The target is a type 1 pili tip component from Gammaproteobacteria.

Target sequence: MNVKELIASWEKVRSDKQSETEFTLGLSKKDAARVEALVGLYPGMDRNQILSQLITTALDEVERQMPYKPGKKVVSFDELGDPLYEDIGLTPKYLKLLHQYSKQSDKSQHKQQTQ

Starting nanobody, numbered sequentially along the chain: EVQLVESGGGLVQAGGSLRLSCAASGSIFGNDVMGWYRQAPGKQRVVVASIKFDGTAKYSNSVKGRFTISRDNAKNTVYLQMNSLKPEDTAVYYCWLRRLPNLEYWGQGTQVTVSS

A model of the two together, with the target as the first chain:
Amino acid sequence: MNVKELIASWEKVRSDKQSETEFTLGLSKKDAARVEALVGLYPGMDRNQILSQLITTALDEVERQMPYKPGKKVVSFDELGDPLYEDIGLTPKYLKLLHQYSKQSDKSQHKQQTQ
Amino acid sequence: EVQLVESGGGLVQAGGSLRLSCAASGSIFGNDVMGWYRQAPGKQRVVVASIKFDGTAKYSNSVKGRFTISRDNAKNTVYLQMNSLKPEDTAVYYCWLRRLPNLEYWGQGTQVTVSS
């Protein structure tokens, strides 16, 4: 989802699912004012929903900008028989870390109930 | 994850044209290769065309000269312009995305029927 699509979704009085993981962060005075202005423009959205969706959109853009760096090792062949090279850029490592932290989050349950 | 949504399929007479679209949403990486496969009744799914982020395209021999794949990176949308359609082109056309050699995603498919 890009920023244009995100803003349009706020007009429909819709929100993403509430995150189960909480972070504490400080914003600059300028960015805090920007967030409060958006809250004022879209009364169906609360501050946390707007922030969470902005972060999602920014993370989506980070992924779109990850460069491909072909290595020299052929690891397989594509649909037409041409060689596929190892990606020595950031994408394989990033995906591995995503999987690792998704797995940790499932087990630890950051709001662990001790009964 | 990424979702692929095809559109533009339908019924067309032999010699006619169709344009398929595939919108990609969700997590999109700059190295994602996108394209089209097709599966005719009773046959295996086979490649039609693929395109890299930089616009480099590849075609199966059966469609070269008749089909053109293109990509709008601003919209994360891939198009397949199909000209000079033949009854042999009748199939379900699947949008497809390869992120890594061992990581691929598929759309649900759109039916193309070419009547003689």
């Amino acid at each position: 989802m890009n920023v244009k699509e995100l803003i349009a979704s706020w007009e429909k009085v819709r929100s993403d699912k509430q995150s189960e993981t909480e972070f504490t962060l400080g914003l600059s005075k300028k960015d805090a004012a920007r967030v409060e202005a958006l809250v004022g423009l879209y009364p169906g959205m609360d501050r946390n929903q707007i922030l969470s969706q902005l972060i999602t959109t920014a993370l989506d853009e980070v992924e779109r900008q990850m460069p491909y760096k072909p290595g020299k090792k052929v690891v397989s062949f594509d649909e037409l028989g041409d060689p596929l090279y190892e990606d020595i850029g950031l994408t394989p490592k990033y995906l591995k870390l995503l999987h690792q932290y998704s797995k940790q989050s499932d087990k630890s349950q950051h709001k662990q109930q001790t009964q | 994850e990424v979702q692929l949504v095809e559109s533009g399929g339908g019924l067309v007479q032999a010699g006619g044209s169709l344009r398929l679209s595939c919108a990609a949403s969700g997590s999109i990486f700059g190295n994602d290769v996108m394209g089209w496969y097709r599966q005719a009744p009773g046959k295996q799914r086979v490649v039609v065309a693929s395109i890299k982020f930089d616009g480099t395209a590849k075609y199966s021999n059966s469609v070269k000269g008749r089909f053109t794949i293109s990509r709008d990176n601003a919209k994360n949308t891939v198009y397949l312009q199909m000209n000079s359609l033949k009854p042999e082109d009748t199939a379900v056309y699947y949008c497809w995305l390869r992120r890594l050699p061992n990581l691929e995603y598929w759309g649900q498919g759109t039916q193309v029927t070419v009547s003689s």

The structures and binding effects described here are model predictions, and experiments could tell a different story.

Problem: What does Leu100→Lys, in the nanobody's CDR3, do to binding?

Solution: Predicted affinity decreases. Leu100 rests against the target's Pro92, while the lysine variant cannot be placed reliably on the target. A charged tip is probably a poor partner for the nonpolar proline ring.

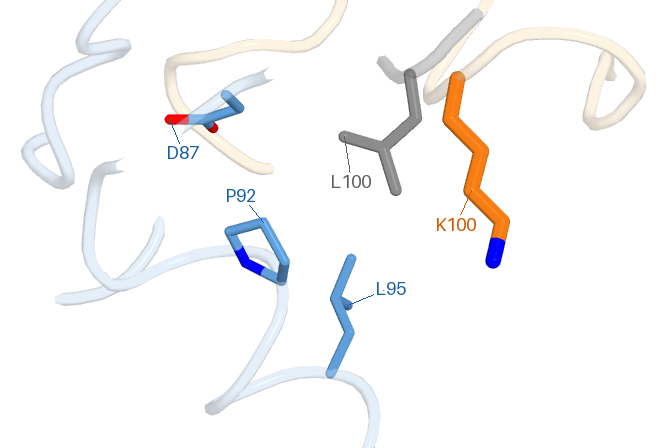
Leu100→Lys near target Asp87, Pro92 and Leu95, with the old side chain gray, the new one orange and target residues blue. These views use one predicted model apiece and draw its polar contacts as dashes; the text goes by what most predictions agree on, which may be fewer bonds.

Problem: How does CDR1 respond to Gly30→Ser?

Solution: Predicted affinity is about the same. Gly30 only grazes the target's Glu63 and Arg64, whereas serine hydrogen-bonds to the Arg64 backbone. New hydrogen bonds often just replace bonds to water, which may be why the parent sequence is not displaced.

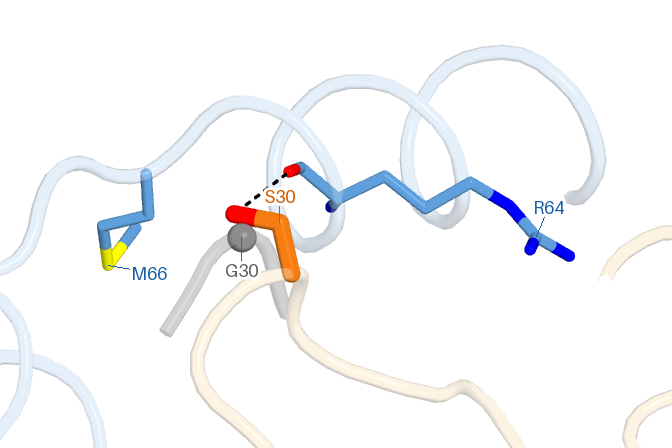
Gly30→Ser beside target Arg64 and Met66.

Problem: What happens with Ser27→Arg + Gly30→Asn + Pro101→Leu, spanning CDR1 and CDR3?

Solution: This variant is expected to reduce affinity. In the parent sequence, Ser27 hydrogen-bonds to target Glu63, and Pro101 sits against Val75 and Leu84 on the target's strands. Losing proline could loosen CDR3, but with an uncertain binding mode and simultaneous edits, the cause stays open.

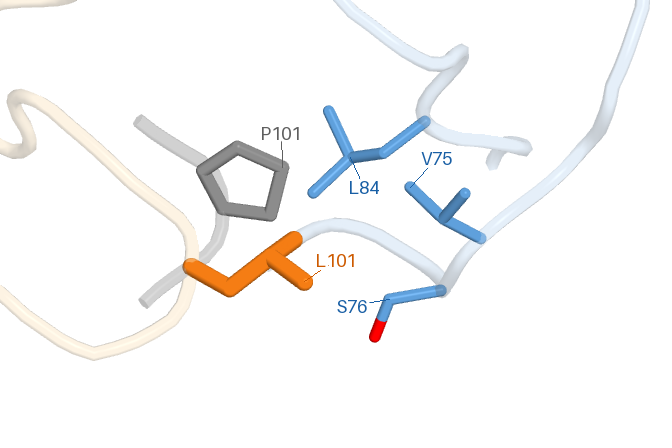
Pro101→Leu with target Val75, Ser76 and Leu84.

Problem: Where does Phe29→Leu + Gly30→Phe in CDR1, with Leu103→Val in CDR3, take the design?

Solution: Predicted affinity is much lower, and no dependable complex emerges. The nanobody's Phe29 normally nestles among target Glu63, Met66, Thr91, Tyr94 and Leu95, while Gly30 and Leu103 make only glancing contact. Leucine may underfill that pocket, though a bulky ring at position 30 could also disturb the loop.

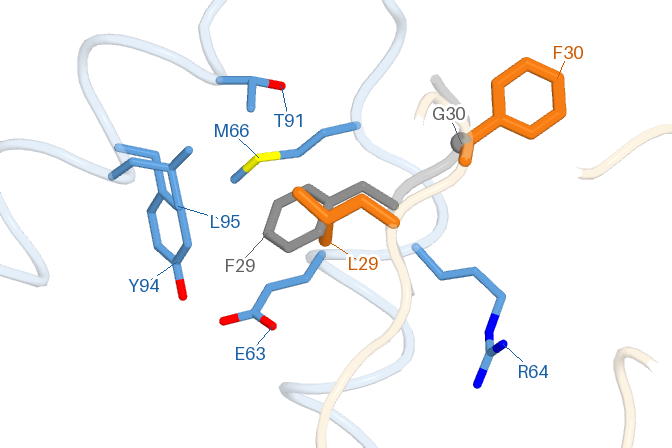
Phe29→Leu + Gly30→Phe with target Glu63, Arg64, Met66, Thr91, Tyr94 and Leu95.

Problem: How does Phe29→Trp in CDR1 fare alongside Trp96→Lys + Arg99→Ser in CDR3?

Solution: Predicted affinity decreases sharply, leaving the binding geometry unresolved. Tryptophan may be too large for the space Phe29 occupies. The other edits remove side chains that lie against the target, Trp96 on Glu79 and Arg99 on Leu95, so any of them could contribute.

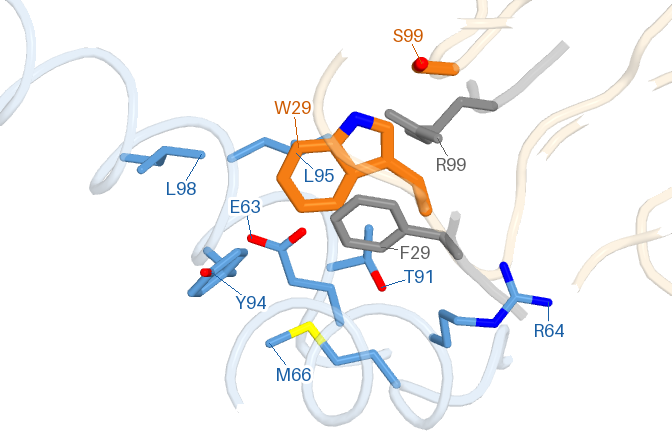
Phe29→Trp + Arg99→Ser near target Glu63, Met66, Tyr94, Leu95 and Leu98.

Problem: What is the effect of Leu100→Ile in CDR3?

Solution: Predicted affinity hardly moves, so the parent sequence keeps leucine. Isoleucine preserves the contact with target Pro92 and also reaches Leu95. Set beside the lysine result, this suggests that the target helix prefers a nonpolar partner but cares little which of these isomers it gets.

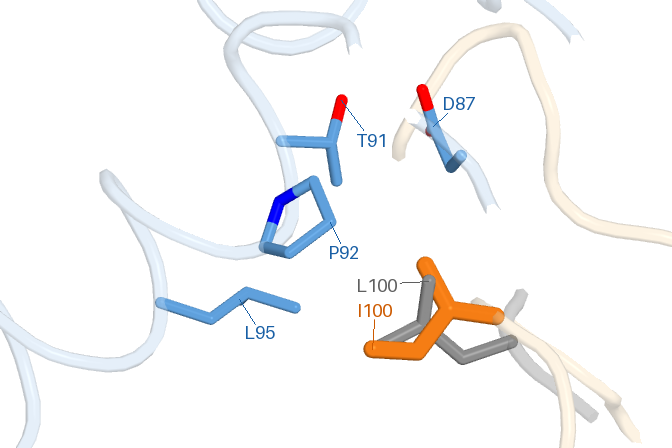
Leu100→Ile with target Asp87, Thr91, Pro92 and Leu95.

Problem: What comes of Gly30→Ser + Asn31→Tyr in CDR1, plus Arg98→His in CDR3?

Solution: The combination is expected to reduce affinity greatly, and it yields no trustworthy placement. In the parent sequence, Asn31 touches target Tyr68, while Arg98 forms a salt bridge with Glu79 and leans on Leu84. Histidine, shorter and mostly uncharged, is unlikely to keep that bridge. Ser30 is tolerated alone, so suspicion falls on the other edits.

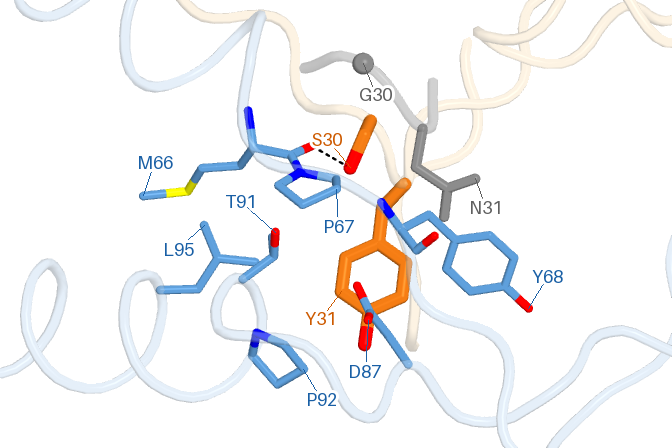
Gly30→Ser + Asn31→Tyr, shown with target Met66, Pro67 and Tyr68.

Problem: How do Phe29→Leu + Gly30→Ser + Leu100→Ile behave together?

Solution: Predicted affinity is far lower, with no clear binding mode. The edits at nanobody positions 30 and 100 are each neutral alone, which points toward the loss of the Phe29 ring from its pocket by target Met66 and Tyr94. That remains an inference, since edits can interact.

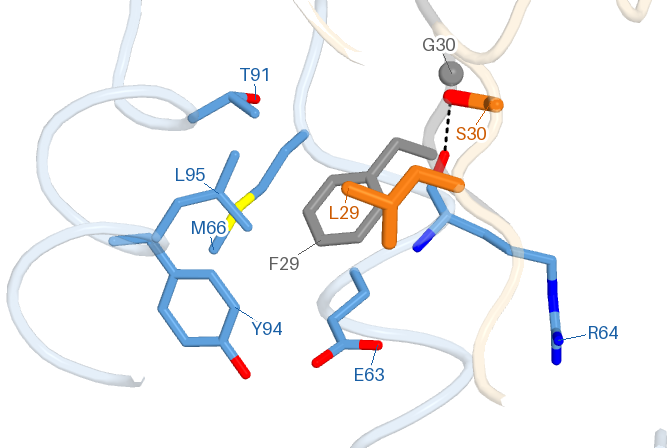
Phe29→Leu + Gly30→Ser with target Glu63, Arg64, Met66, Thr91, Tyr94 and Leu95.

Problem: What follows from Ser27→Asn + Gly30→Ser in CDR1, with Arg99→Lys in CDR3?

Solution: Predicted affinity decreases. Asn27 gives up serine's hydrogen bond to target Glu63 and only brushes target Ser102. Ser30 lies against target Arg64, and Lys99 keeps arginine's contact with Leu95.

Elsewhere, the nanobody's Pro101 trades target Val75 for Tyr68, its Asn102 picks up Val75, and its Lys58 loses a salt bridge to Asp78. The lost polar contacts may outweigh the new packing, though no single edit can be blamed.

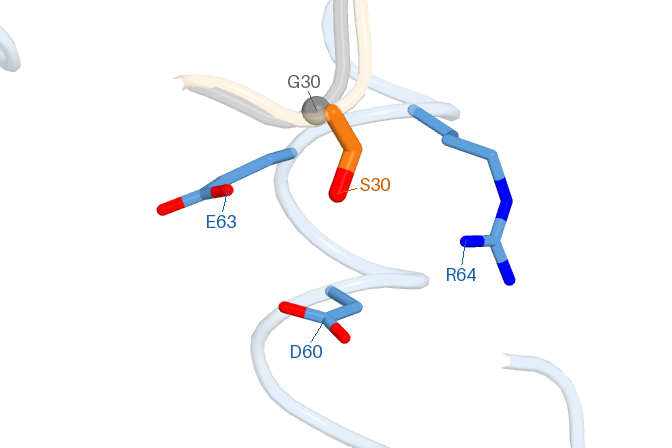
Gly30→Ser near target Asp60, Glu63 and Arg64, with the old binder laid onto the new pose.

Problem: What does the model make of Phe29→Lys + Asn31→Val in CDR1 and Lys58→Leu in CDR2?

Solution: Predicted affinity is lower, and the variant's position on the target is uncertain. Lysine brings charge to the largely nonpolar Phe29 site, and valine changes the side chain touching target Tyr68. Meanwhile, leucine cannot form the salt bridges that Lys58 makes with target Asp78 and Asp82. Each is a plausible cost.

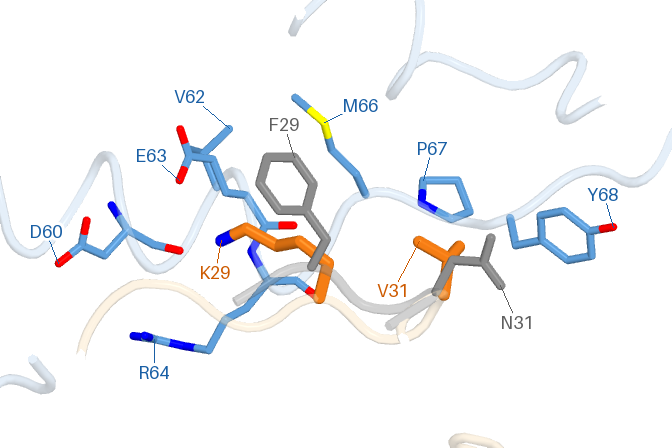
Phe29→Lys + Asn31→Val near target Glu63, Arg64, Met66 and Tyr68, with the variant laid onto the earlier design's pose.

Problem: How does Phe29→Leu + Leu100→Ile + Leu103→Tyr compare with the parent sequence?

Solution: It is expected to reduce affinity, and the model settles on no convincing arrangement. Ile100 is tolerated by itself, and the original Leu103 scarcely reaches target Leu95. The missing Phe29 ring is again a likely cause, although tyrosine's own effect is unknown.

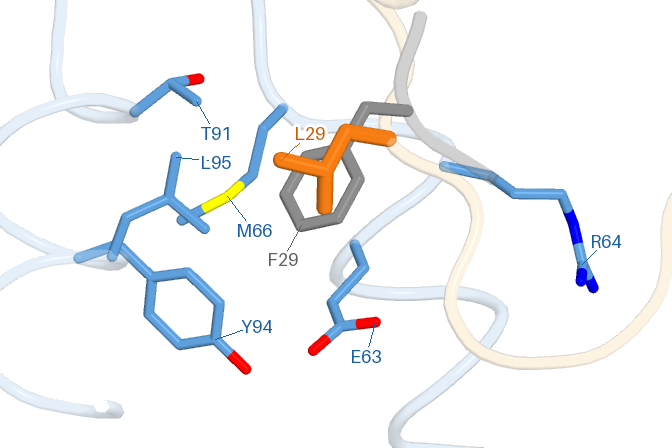
Phe29→Leu among target Glu63, Met66, Thr91, Tyr94 and Leu95.

Problem: What about Phe29→Met + Lys58→Leu + Pro101→Glu, one edit in each CDR?

Solution: Predicted affinity decreases, without a reliable structure to inspect. Methionine is nonpolar but lacks phenylalanine's flat face, and Leu58 removes a charge that pairs with the target's aspartates. Glutamate puts a charge where Pro101 meets target Val75 and Leu84. These possible penalties cannot be separated.

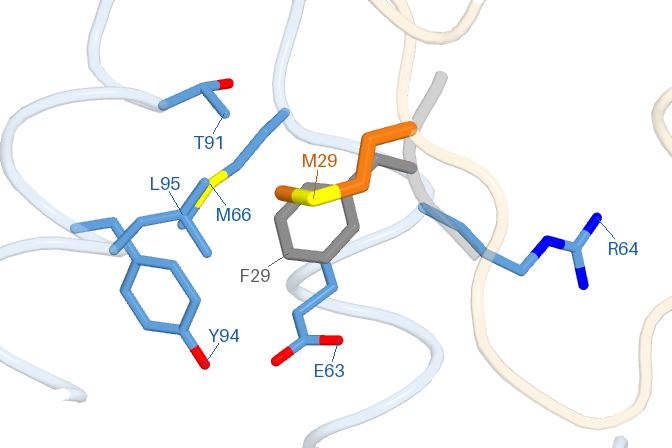
Phe29→Met among target Glu63, Met66, Thr91, Tyr94 and Leu95.

Problem: What does Ser50→Lys do in CDR2?

Solution: Predicted affinity increases, and this variant becomes the parent sequence. Ser50 hydrogen-bonds to target Glu79. The longer lysine instead forms salt bridges with Asp78 and Asp82 and lies against Leu80, so its positive charge appears well matched to this acidic turn between strands.

Nearby nanobody residues adjust. Framework Tyr37 now packs against Glu79 and hydrogen-bonds to it, while Arg98 loses its Glu79 salt bridge. Lys58 lets go of Asp78 but gains a hydrogen bond to the Leu80 backbone.

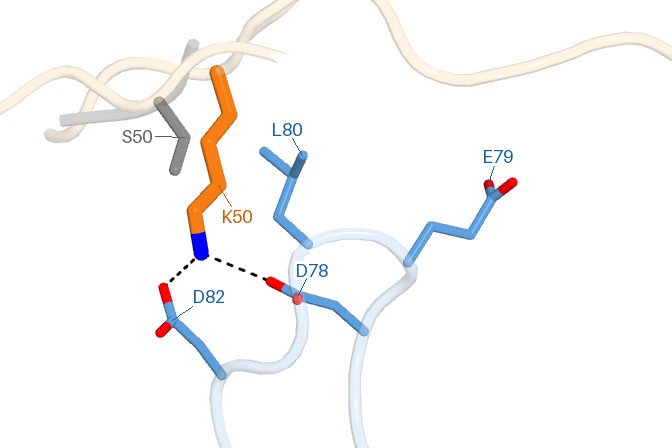
Ser50→Lys with target Asp78, Glu79, Leu80 and Asp82.

Problem: With Lys50 in place, what is the effect of Ser27→His in CDR1?

Solution: Predicted affinity is essentially unchanged. Histidine keeps serine's hydrogen bond to target Glu63 and adds packing against Glu63 and Leu98. The site evidently has room for a ring, but the extra contact brings no clear gain, and the parent sequence stays as it is.

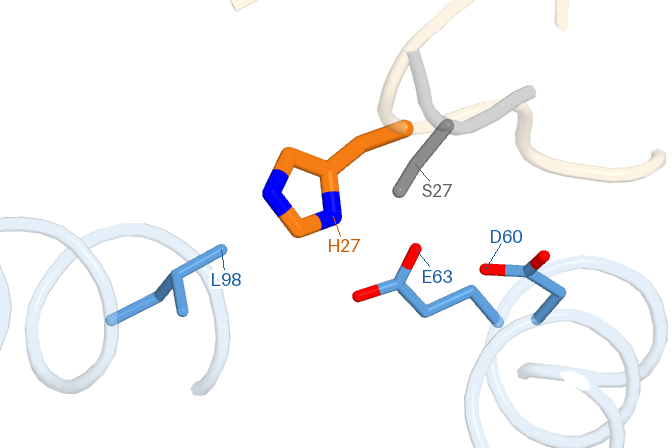
Ser27→His with target Asp60, Glu63 and Leu98.

Problem: How does Leu103→Glu in CDR3 play out?

Solution: Predicted affinity is lower. Both leucine and glutamate only skim target Leu95, so the direct contacts explain little. The nanobody's Leu100 does lose a contact with target Asp87 that it makes in the current parent sequence, which may reflect a shift in the loop.

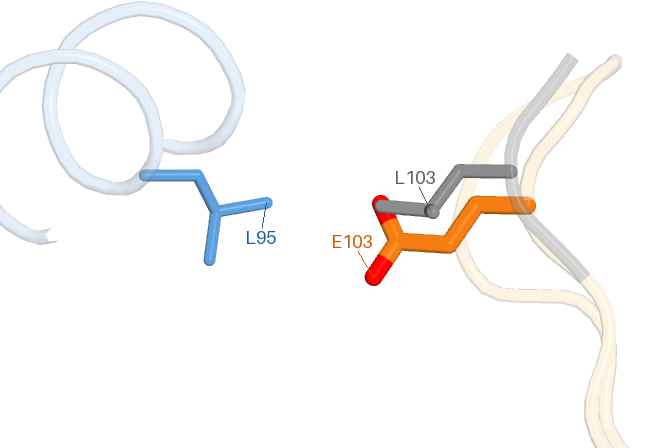
Leu103→Glu beside target Leu95.

Problem: What happens when Phe29→Asn is the only edit?

Solution: Predicted affinity decreases steeply, and the complex can no longer be modelled with confidence. This time the loss belongs to position 29 alone. Small, polar asparagine probably cannot replace the ring's packing against target Glu63, Met66, Thr91, Tyr94 and Leu95, a reading consistent with the lower predicted affinity of every variant lacking Phe29.

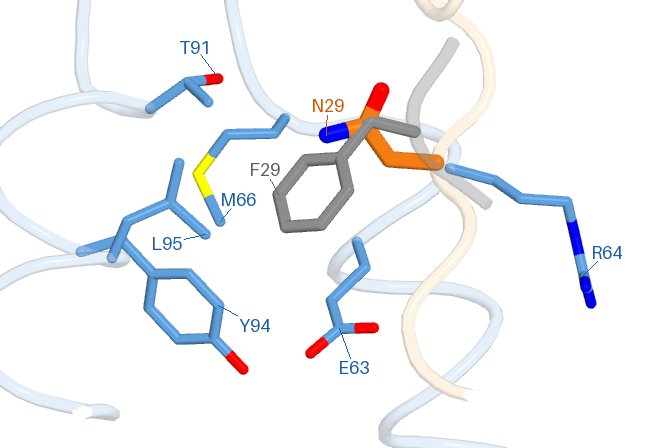
Phe29→Asn near target Glu63, Met66, Thr91, Tyr94 and Leu95, with the variant laid onto the earlier design's pose.

Problem: What results from Ser27→His + Leu100→Phe + Leu103→Glu?

Solution: This variant is expected to enhance affinity, and all its edits are carried forward. Where Leu100 touches target Asp87, phenylalanine spreads across Asp87, Thr91, Pro92 and Leu95. His27 again keeps the Glu63 hydrogen bond and reaches Leu98, while Glu103 has no lasting contact with the target.

Since His27 is neutral alone and Glu103 unfavorable, the broad nonpolar face of Phe100 is the likeliest source of the gain. It is never tested alone, however, so the result belongs to the combination.

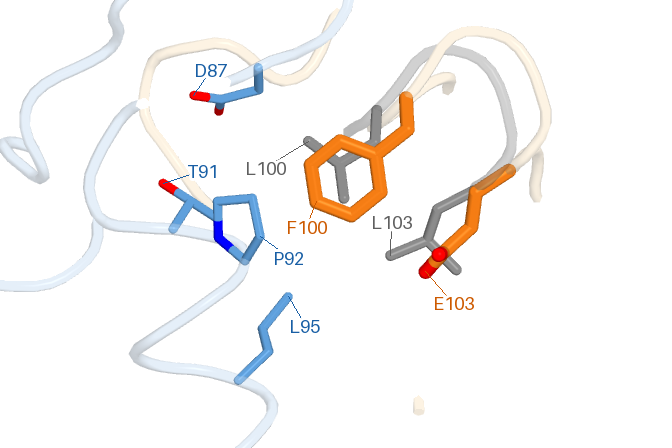
Leu100→Phe + Leu103→Glu with target Asp87, Thr91, Pro92 and Leu95.

The best design overall carries Ser27→His + Ser50→Lys + Leu100→Phe + Leu103→Glu. Its predicted affinity is much higher than the starting nanobody's, and its modelled interface is moderately confident.

Final sequence: EVQLVESGGGLVQAGGSLRLSCAASGHIFGNDVMGWYRQAPGKQRVVVAKIKFDGTAKYSNSVKGRFTISRDNAKNTVYLQMNSLKPEDTAVYYCWLRRFPNEEYWGQGTQVTVSS

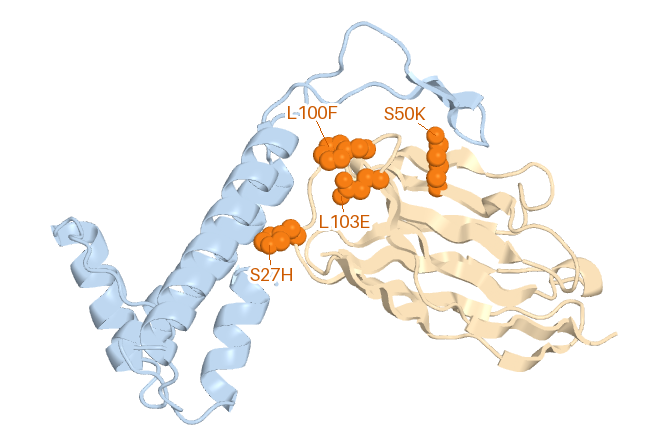
The final complex, with the target pale blue, the binder pale orange and side chains that differ from the start as orange spheres.

For this target, the predictions favor nonpolar packing on the helices and positive charge at the acidic turn. Keep the nanobody's Phe29 in the pocket lined by target Glu63, Met66, Thr91, Tyr94 and Leu95. Give position 100 a nonpolar side chain against target Pro92 and Leu95, with phenylalanine appearing in the best combination. Place lysine at position 50 to meet target Asp78 and Asp82.

Supporting residues are also worth keeping, though their replacements are tested only alongside other edits. In the final model, Lys58 pairs with target Asp82, Arg98 pairs with Asp78, and Pro101 rests on Val75, Leu84 and Tyr85. Position 27 accepts serine or histidine as a hydrogen-bond partner for target Glu63, and position 30 accepts glycine or serine.

The predictions argue against replacing Phe29, putting lysine at position 100, or removing positive charges that face the acidic turn. They also give no reason to pursue Glu103 for its own sake, since on its own it lowers predicted affinity.